A protein surface that mixes acidic side chains, exposed backbone and small nonpolar patches poses an awkward problem: a binder must make up for the water it strips from polar groups while still fitting the nonpolar ones. The site studied here, spread over helices and loops of a DUF2383 domain-containing protein from Bacteroidota, was such a surface.

Target sequence: MEKNTIDNLNIALTKILDLREAYNELSNTSHKELSEKLKEFAENAKSEAENLTKSISDFGGEVETSERHTDQNAISWVSRPLPNADDVDEVVEFLIKGEKRREEELNEKFSGKDTEREVKNLFMKYKEQNESNLVYLQSVKDSLEKAN

Starting minibinder, 76 residues: MRRLFGREVAGLSSEELFDLSSALHLRRRKFARQLYRVSRRRGDQAIFDETLARYRAAETDEERIAIEREFRRRYV

Predicted starting complex, target first:
Amino acid sequence: MEKNTIDNLNIALTKILDLREAYNELSNTSHKELSEKLKEFAENAKSEAENLTKSISDFGGEVETSERHTDQNAISWVSRPLPNADDVDEVVEFLIKGEKRREEELNEKFSGKDTEREVKNLFMKYKEQNESNLVYLQSVKDSLEKAN
Amino acid sequence: MRRLFGREVAGLSSEELFDLSSALHLRRRKFARQLYRVSRRRGDQAIFDETLARYRAAETDEERIAIEREFRRRYV
């Protein structure tokens, strides 16, 4: 397995751990349906992170979740305070931004023709989860806008 | 032999490695948030940019811990 591929897997692991933390913390919202869904997203993110950790080790790499990012904008997003969990508009906007940054990373680093098939299959599954999360979050945002 | 958070990782199961890596990740993010809050409170973007650049260039957790300690001593 190429070193660049291991680095990209570690970046993906770092980002999904960031999303898991955000989902866990923001699931403390008083909006019951959203709270339950965010807990589900956090659990899915945990499973994804566990699979990445195992895959990196199985590929002969070392697991490394460090501040070494090639994308400066991702660090800026995760360094800021989380929104208040009860401000549903801000919560949904914050999470959409985070998932869209993950979408960009997955497309940039894992859609190339030189990416190994095993790695492509792994990230197709993660793209499906990413897209499913965005569909749900966007639906909540749309519902909030209609209520106004 | 790889060391995480001052601990030897040889012989850890995949689950133990994940748990340790997750804990280390959260610790680093907690510092990044502290760095952001302090730089905003002091109105000094250079504190953020310079400290973060050093933190990202660090190759070991010992180096990162040293940066955290120096930052806290100086600004907190």

All structures and binding outcomes below were computed, and none came from an assay. Each mutant was compared with the parent sequence, meaning the best design up to that point, and edits were carried forward only where stated. Edits always refer to the binder, whose first helix supplied most of the starting contacts.

## Mutant 1: R33E

Applied to this binder, R33E was predicted to be neutral for binding. In the first helix, R33 had formed a salt bridge with target E21 and rested against S79, whereas glutamate only grazed target V78. The pose shifted, and new contacts, including a hydrogen bond from binder H25 to target T65, may have offset the loss.

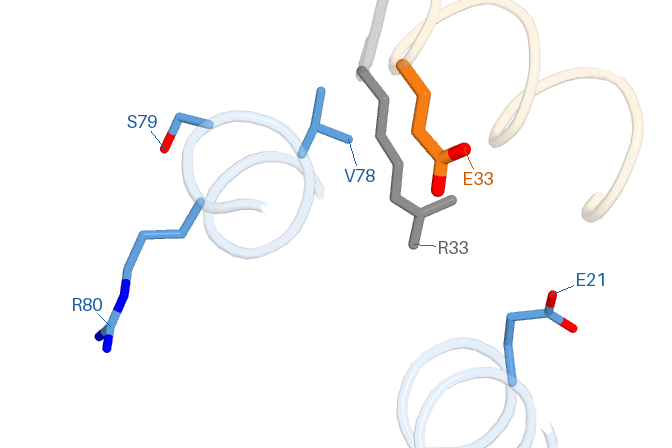
R33E, with the old side chain in gray, the new one in orange, and target E21, V78, S79 and R80 in blue. Throughout, dashed lines are the polar contacts of just the one model drawn; the description keeps to bonds found in a majority of the models.

## Mutant 2: S21Q

In the model, S21Q appeared to leave binding no better or worse. The first-helix serine had scarcely reached target V63 and T65. Glutamine lay against V63 and hydrogen-bonded to its backbone and to T65, but these bonds may merely have repaid the cost of desolvating an amide.

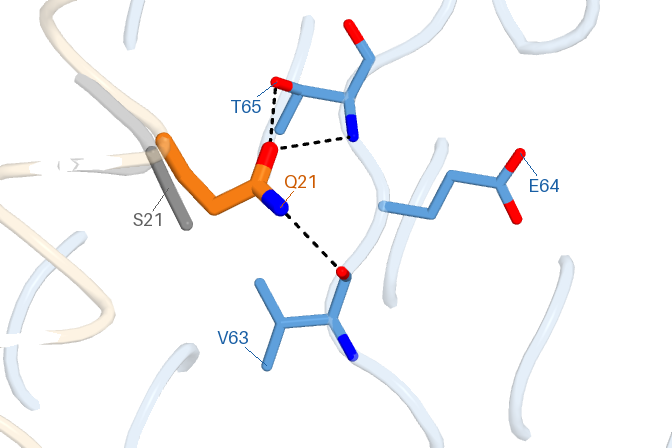
S21Q beside target V63, E64 and T65.

## Mutant 3: R28L

With R28L introduced, binding was expected to weaken. From the first helix, R28 had contacted target S66 and hydrogen-bonded to the backbone of T65. The mutant could not be placed reliably, perhaps because a leucine side chain cannot supply that bond.

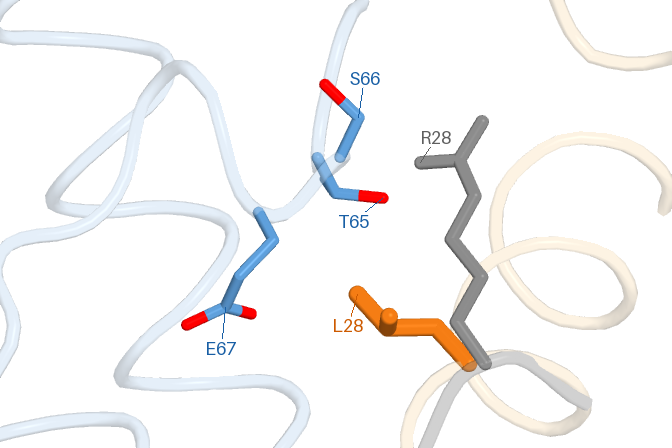
R28L with target T65, S66 and E67.

## Mutant 4: H25Y

Predicted binding strength for H25Y was lower than for the parent sequence. H25, midway along the first helix, had nestled among target T14, L17 and T65 while hydrogen-bonding to D18. No dependable pose emerged, suggesting that the longer tyrosine could not reproduce this fit.

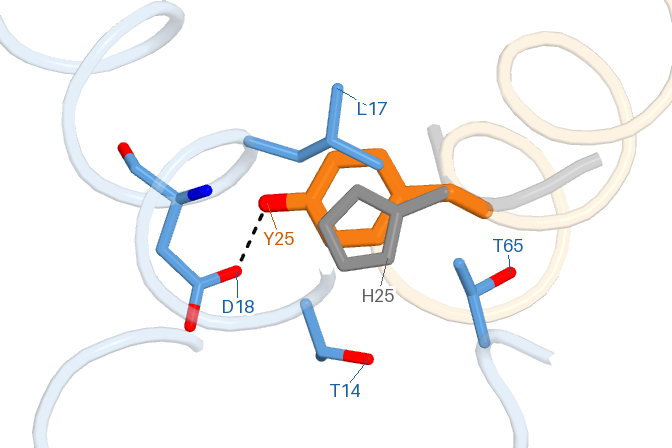
H25Y among target T14, L17, D18 and T65.

## Mutant 5: L17M and R56G

The pair L17M and R56G was modelled as probably binding more loosely than the parent sequence. Binder L17 had met target T53 and V63, while R56, in the second helix, had contacted target E67 and I75 and hydrogen-bonded to the E67 backbone. Glycine removes that side chain and can destabilize a helix, but the mutant's pose was uncertain and neither edit was tested alone.

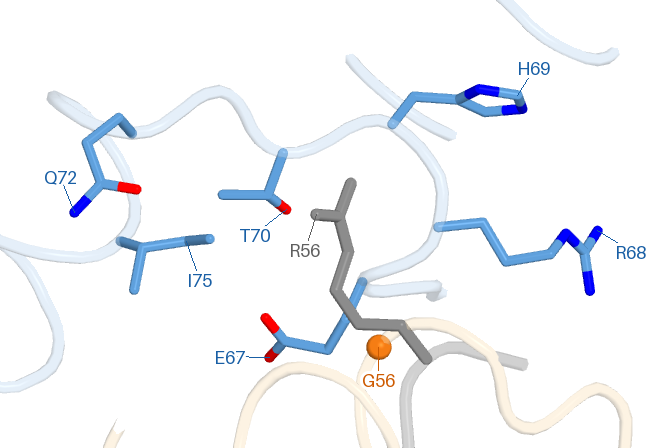
R56G with target E67, R68, T70 and I75.

## Mutant 6: F48Y

In the computed complex, F48Y was an affinity-neutral change. The second-helix phenylalanine had leaned on target S79, which tyrosine only brushed. The salt bridge from binder R2 to target E62 also disappeared, so neither contact seemed decisive.

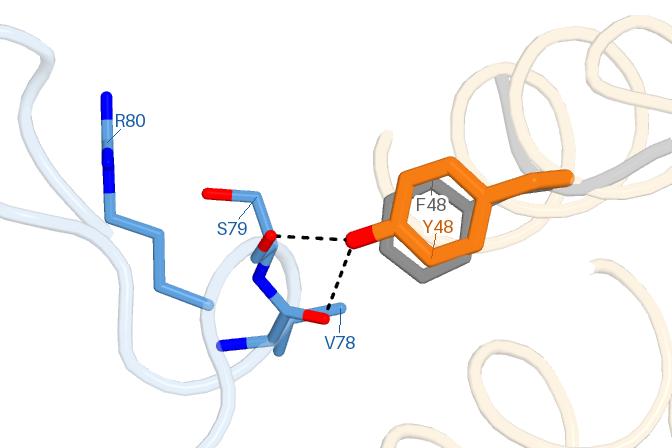
F48Y near target V78, S79 and R80, with the old binder laid onto the new pose.

## Mutant 7: R29D

R29D was predicted to be detrimental to binding. In the first helix, R29 had formed salt bridges with target D18 and E67 and lain against V78. The mutant had no trustworthy placement; a short, negative side chain between those acids would plausibly turn attraction into repulsion.

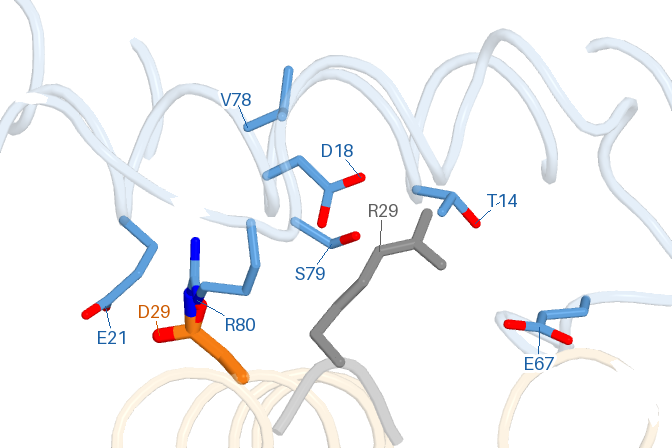
R29D with target D18, E21, E67 and V78.

## Mutant 8: F18R

In the model, F18R appeared to make the binder worse at binding. Early in the first helix, F18 had covered target K46, A49, E50 and T53. The new pose was unresolved, but a flexible, charged arginine probably made a poor substitute for a ring spread over the nonpolar parts of these residues.

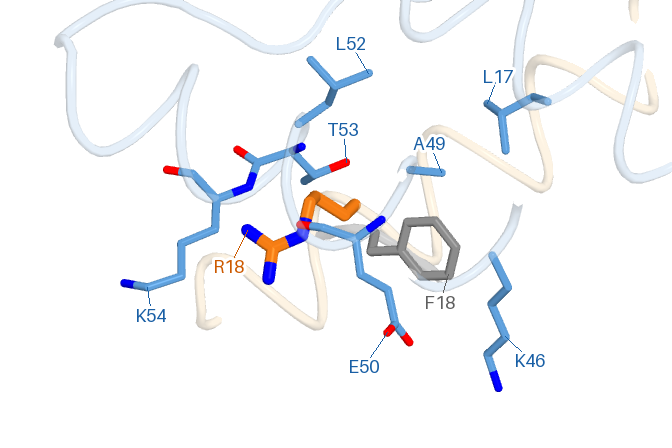
F18R laid onto the earlier design's pose, near target K46, A49, E50 and T53.

## Mutant 9: A32I

With A32I introduced, binding was expected to improve. The first-helix alanine had hardly reached target S79, whereas isoleucine packed against both E67 and S79. The larger side chain probably filled spare room, outweighing a lost contact between binder R56 and target I75. A32I was carried forward.

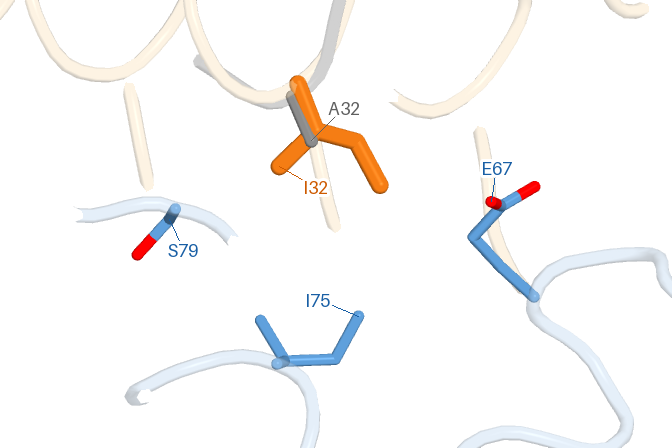
A32I with target E67, I75 and S79.

## Mutant 10: E59G

Computed binding strength for E59G seemed level with that of the new parent sequence. This loop glutamate had only skimmed target R68, and glycine made no lasting contact. Although the charges were opposite, their loose association apparently contributed little.

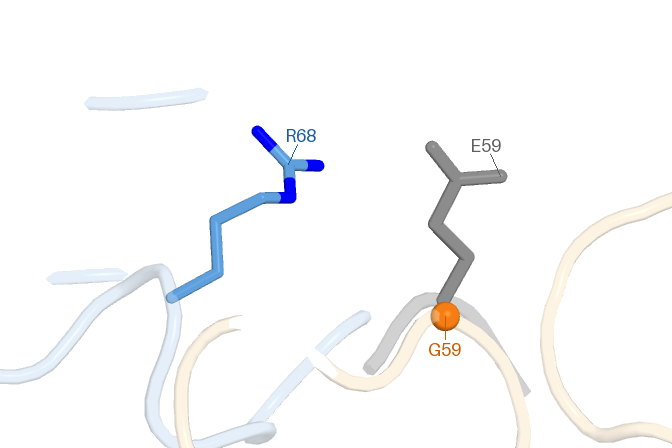
E59G near target R68.

## Mutant 11: F18Y and Y36L

Together, F18Y and Y36L gave predicted binding that was probably indistinguishable from that of the parent sequence. Y18 retained target K46, A49 and E50 but not T53. Farther along the first helix, L36 retained target S79 but lost R80 and P81. New contacts from binder R2 to target S57 and binder R3 to target E62 may have compensated.

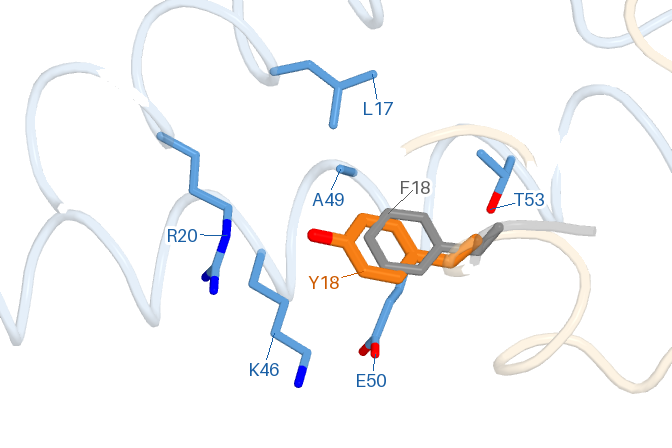
F18Y with target K46, A49, E50 and T53.

## Mutant 12: L26F

For the modelled complex, L26F was neutral for affinity. Leucine and phenylalanine both lay against target E21 from the first helix, and the larger ring found no additional partner.

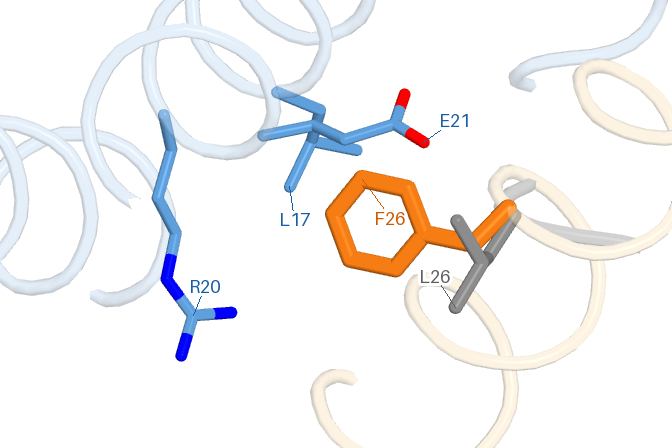
L26F beside target L17, R20 and E21.

## Mutant 13: H25M and Y55R

Applied together, H25M and Y55R were predicted to be strongly detrimental to binding. Methionine could not replace the hydrogen bond from H25 to target D18, and Y55R removed a second-helix ring that had rested on target E67. With no reliable pose, the loss could not be apportioned between the edits.

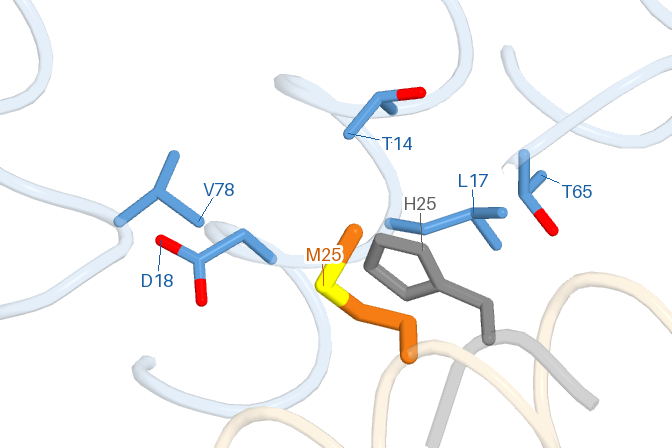
H25M with target T14, L17, D18 and T65.

## Mutant 14: R33Q

In the model, R33Q appeared to leave binding worse. Glutamine lost the salt bridge to target E21 and only grazed V78 and S79. Binder R29 turned to target E21, giving up its bonds to E67 and T70. Since R33E had been neutral in an earlier parent sequence, this rearrangement may have mattered more than the loss of positive charge itself.

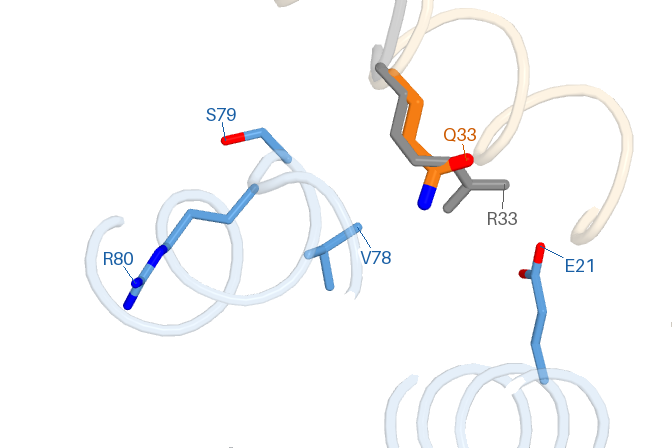
R33Q with target E21, V78, S79 and R80.

## Mutant 15: R2A and S21V

With R2A and S21V introduced, binding was expected to improve. In the binder's N-terminal strand, A2 gave up the contact with target E62, but binder R3 took it over and formed a backbone hydrogen bond with target V63. Binder V21 and L4 also settled against V63, which serine had scarcely reached. Better strand pairing and nonpolar packing could both have helped, and both edits were carried forward.

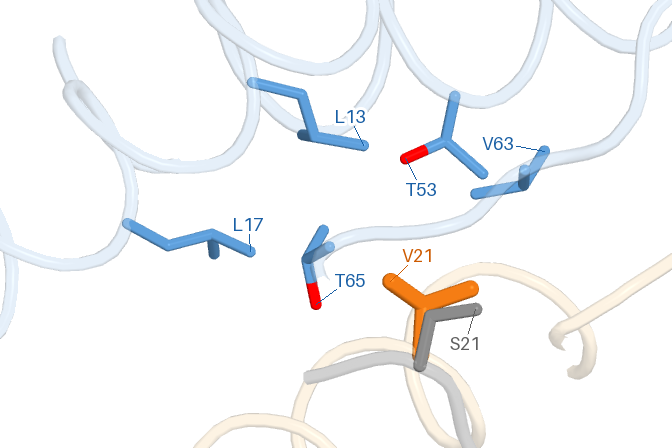
S21V with target L17, T53, V63 and T65.

## Mutant 16: L4V

Predicted binding strength for L4V was far higher than for the parent sequence. The strand leucine had packed against target V63, while valine only brushed E62 and V63. However, binder F5 now lay against V63, and binder R28 gained a salt bridge with target E64. The smaller side chain, whose β-branching suits strands, may have let other residues seat better, though some contacts were lost and the size of the gain was not fully explained. L4V was carried forward.

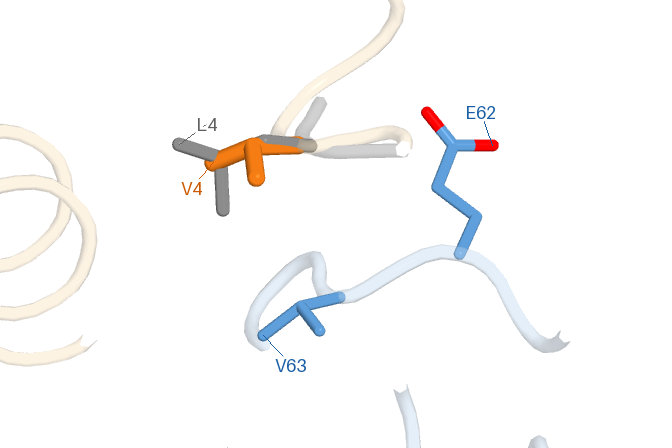
L4V beside target E62 and V63.

## Mutant 17: L26K

L26K was modelled as probably indistinguishable in binding from the parent sequence. By now leucine made only glancing contact with target E21, and lysine formed no persistent interaction. Placing a positive charge near an acid did not guarantee a salt bridge.

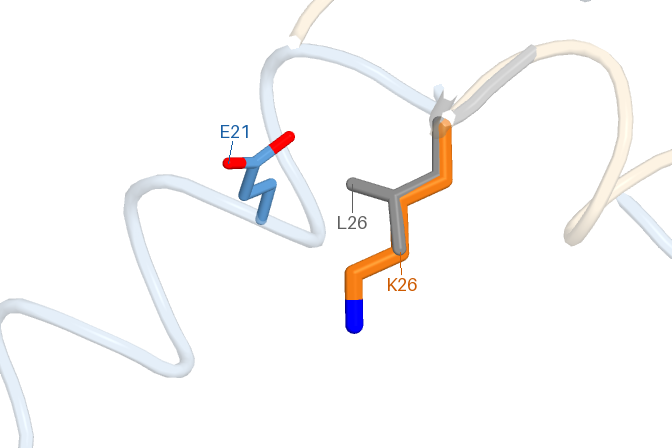
L26K near target E21.

## Mutant 18: S22Y

In the computed complex, S22Y was an affinity-reducing change. The first-helix serine had lightly touched target L17 and R20; tyrosine pressed against both and against E21. Despite further gains elsewhere, binder R28 and R64 lost packing with target E67, and binder Y36 with target P81. The bulky ring may have disturbed the wider fit.

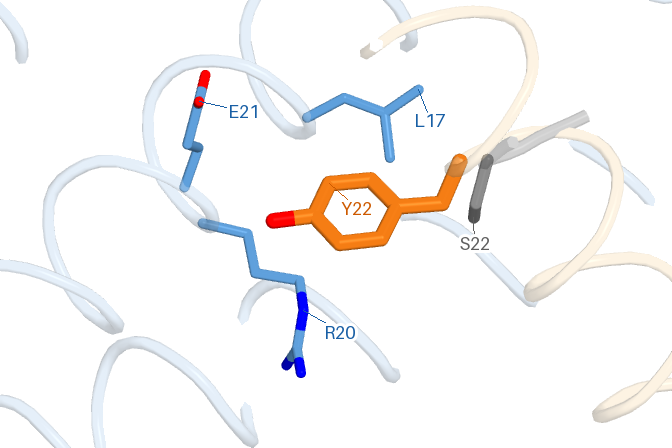
S22Y with target L17, R20 and E21.

## Mutant 19: R3Y and H25N

Applied together, R3Y and H25N were predicted to be highly detrimental to binding. Y3 kept the backbone bond to target V63 but lost the salt bridge to E62, while N25 preserved histidine's contacts with target L17, D18 and T65. Binder R28 left target E64 and the T65 backbone for D18. The altered charge pairing may have been costly, but neither edit was isolated.

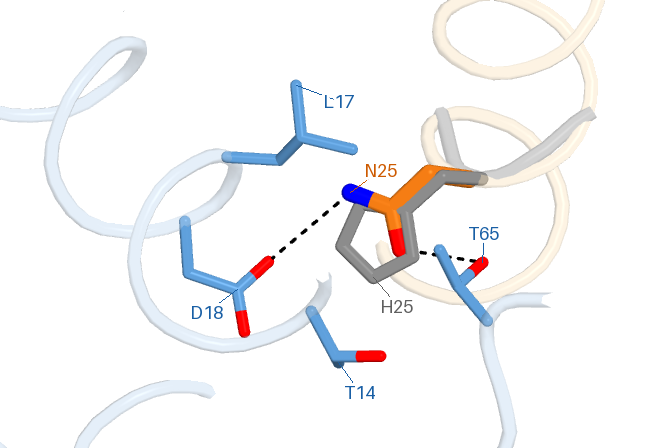
H25N among target T14, L17, D18 and T65.

## The resulting design

The best design overall carried R2A, L4V, S21V and A32I. It had a confidently modelled interface and was predicted to bind far better than the start.

Final sequence: MARVFGREVAGLSSEELFDLVSALHLRRRKFIRQLYRVSRRRGDQAIFDETLARYRAAETDEERIAIEREFRRRYV

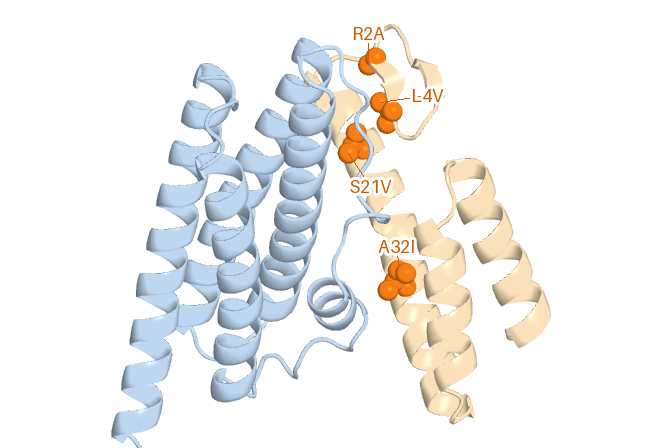
The whole final complex, with the target in pale blue, the binder in pale orange and side chains that differ from the start as orange spheres.

The predictions favored a binder whose first helix met the target's acids with arginine: R28 for target E64, E67 and the T65 backbone, and R29 for target D18 and E67. Evidence for binder R33, facing target E21, was mixed. Histidine was preferred at binder position 25, between target L17, D18 and T65, although only its replacement by tyrosine was tested alone. An aromatic ring at binder position 18 suited the target helix around A49.

Compact, branched nonpolar side chains were favored at binder position 32, against target S79, and at position 4, in the strand that paired with the backbone of target V63. Valine at binder position 21 was favored in combination with R2A. Binder R3 and R56 seemed worth retaining, though that evidence came from paired edits.

Binder positions 26, 48 and 59 tolerated the edits tried but offered no gain. The predictions argued against arginine at 18, a bulky tyrosine at 22 or 25, leucine at 28, an acid at 29 and glutamine at 33.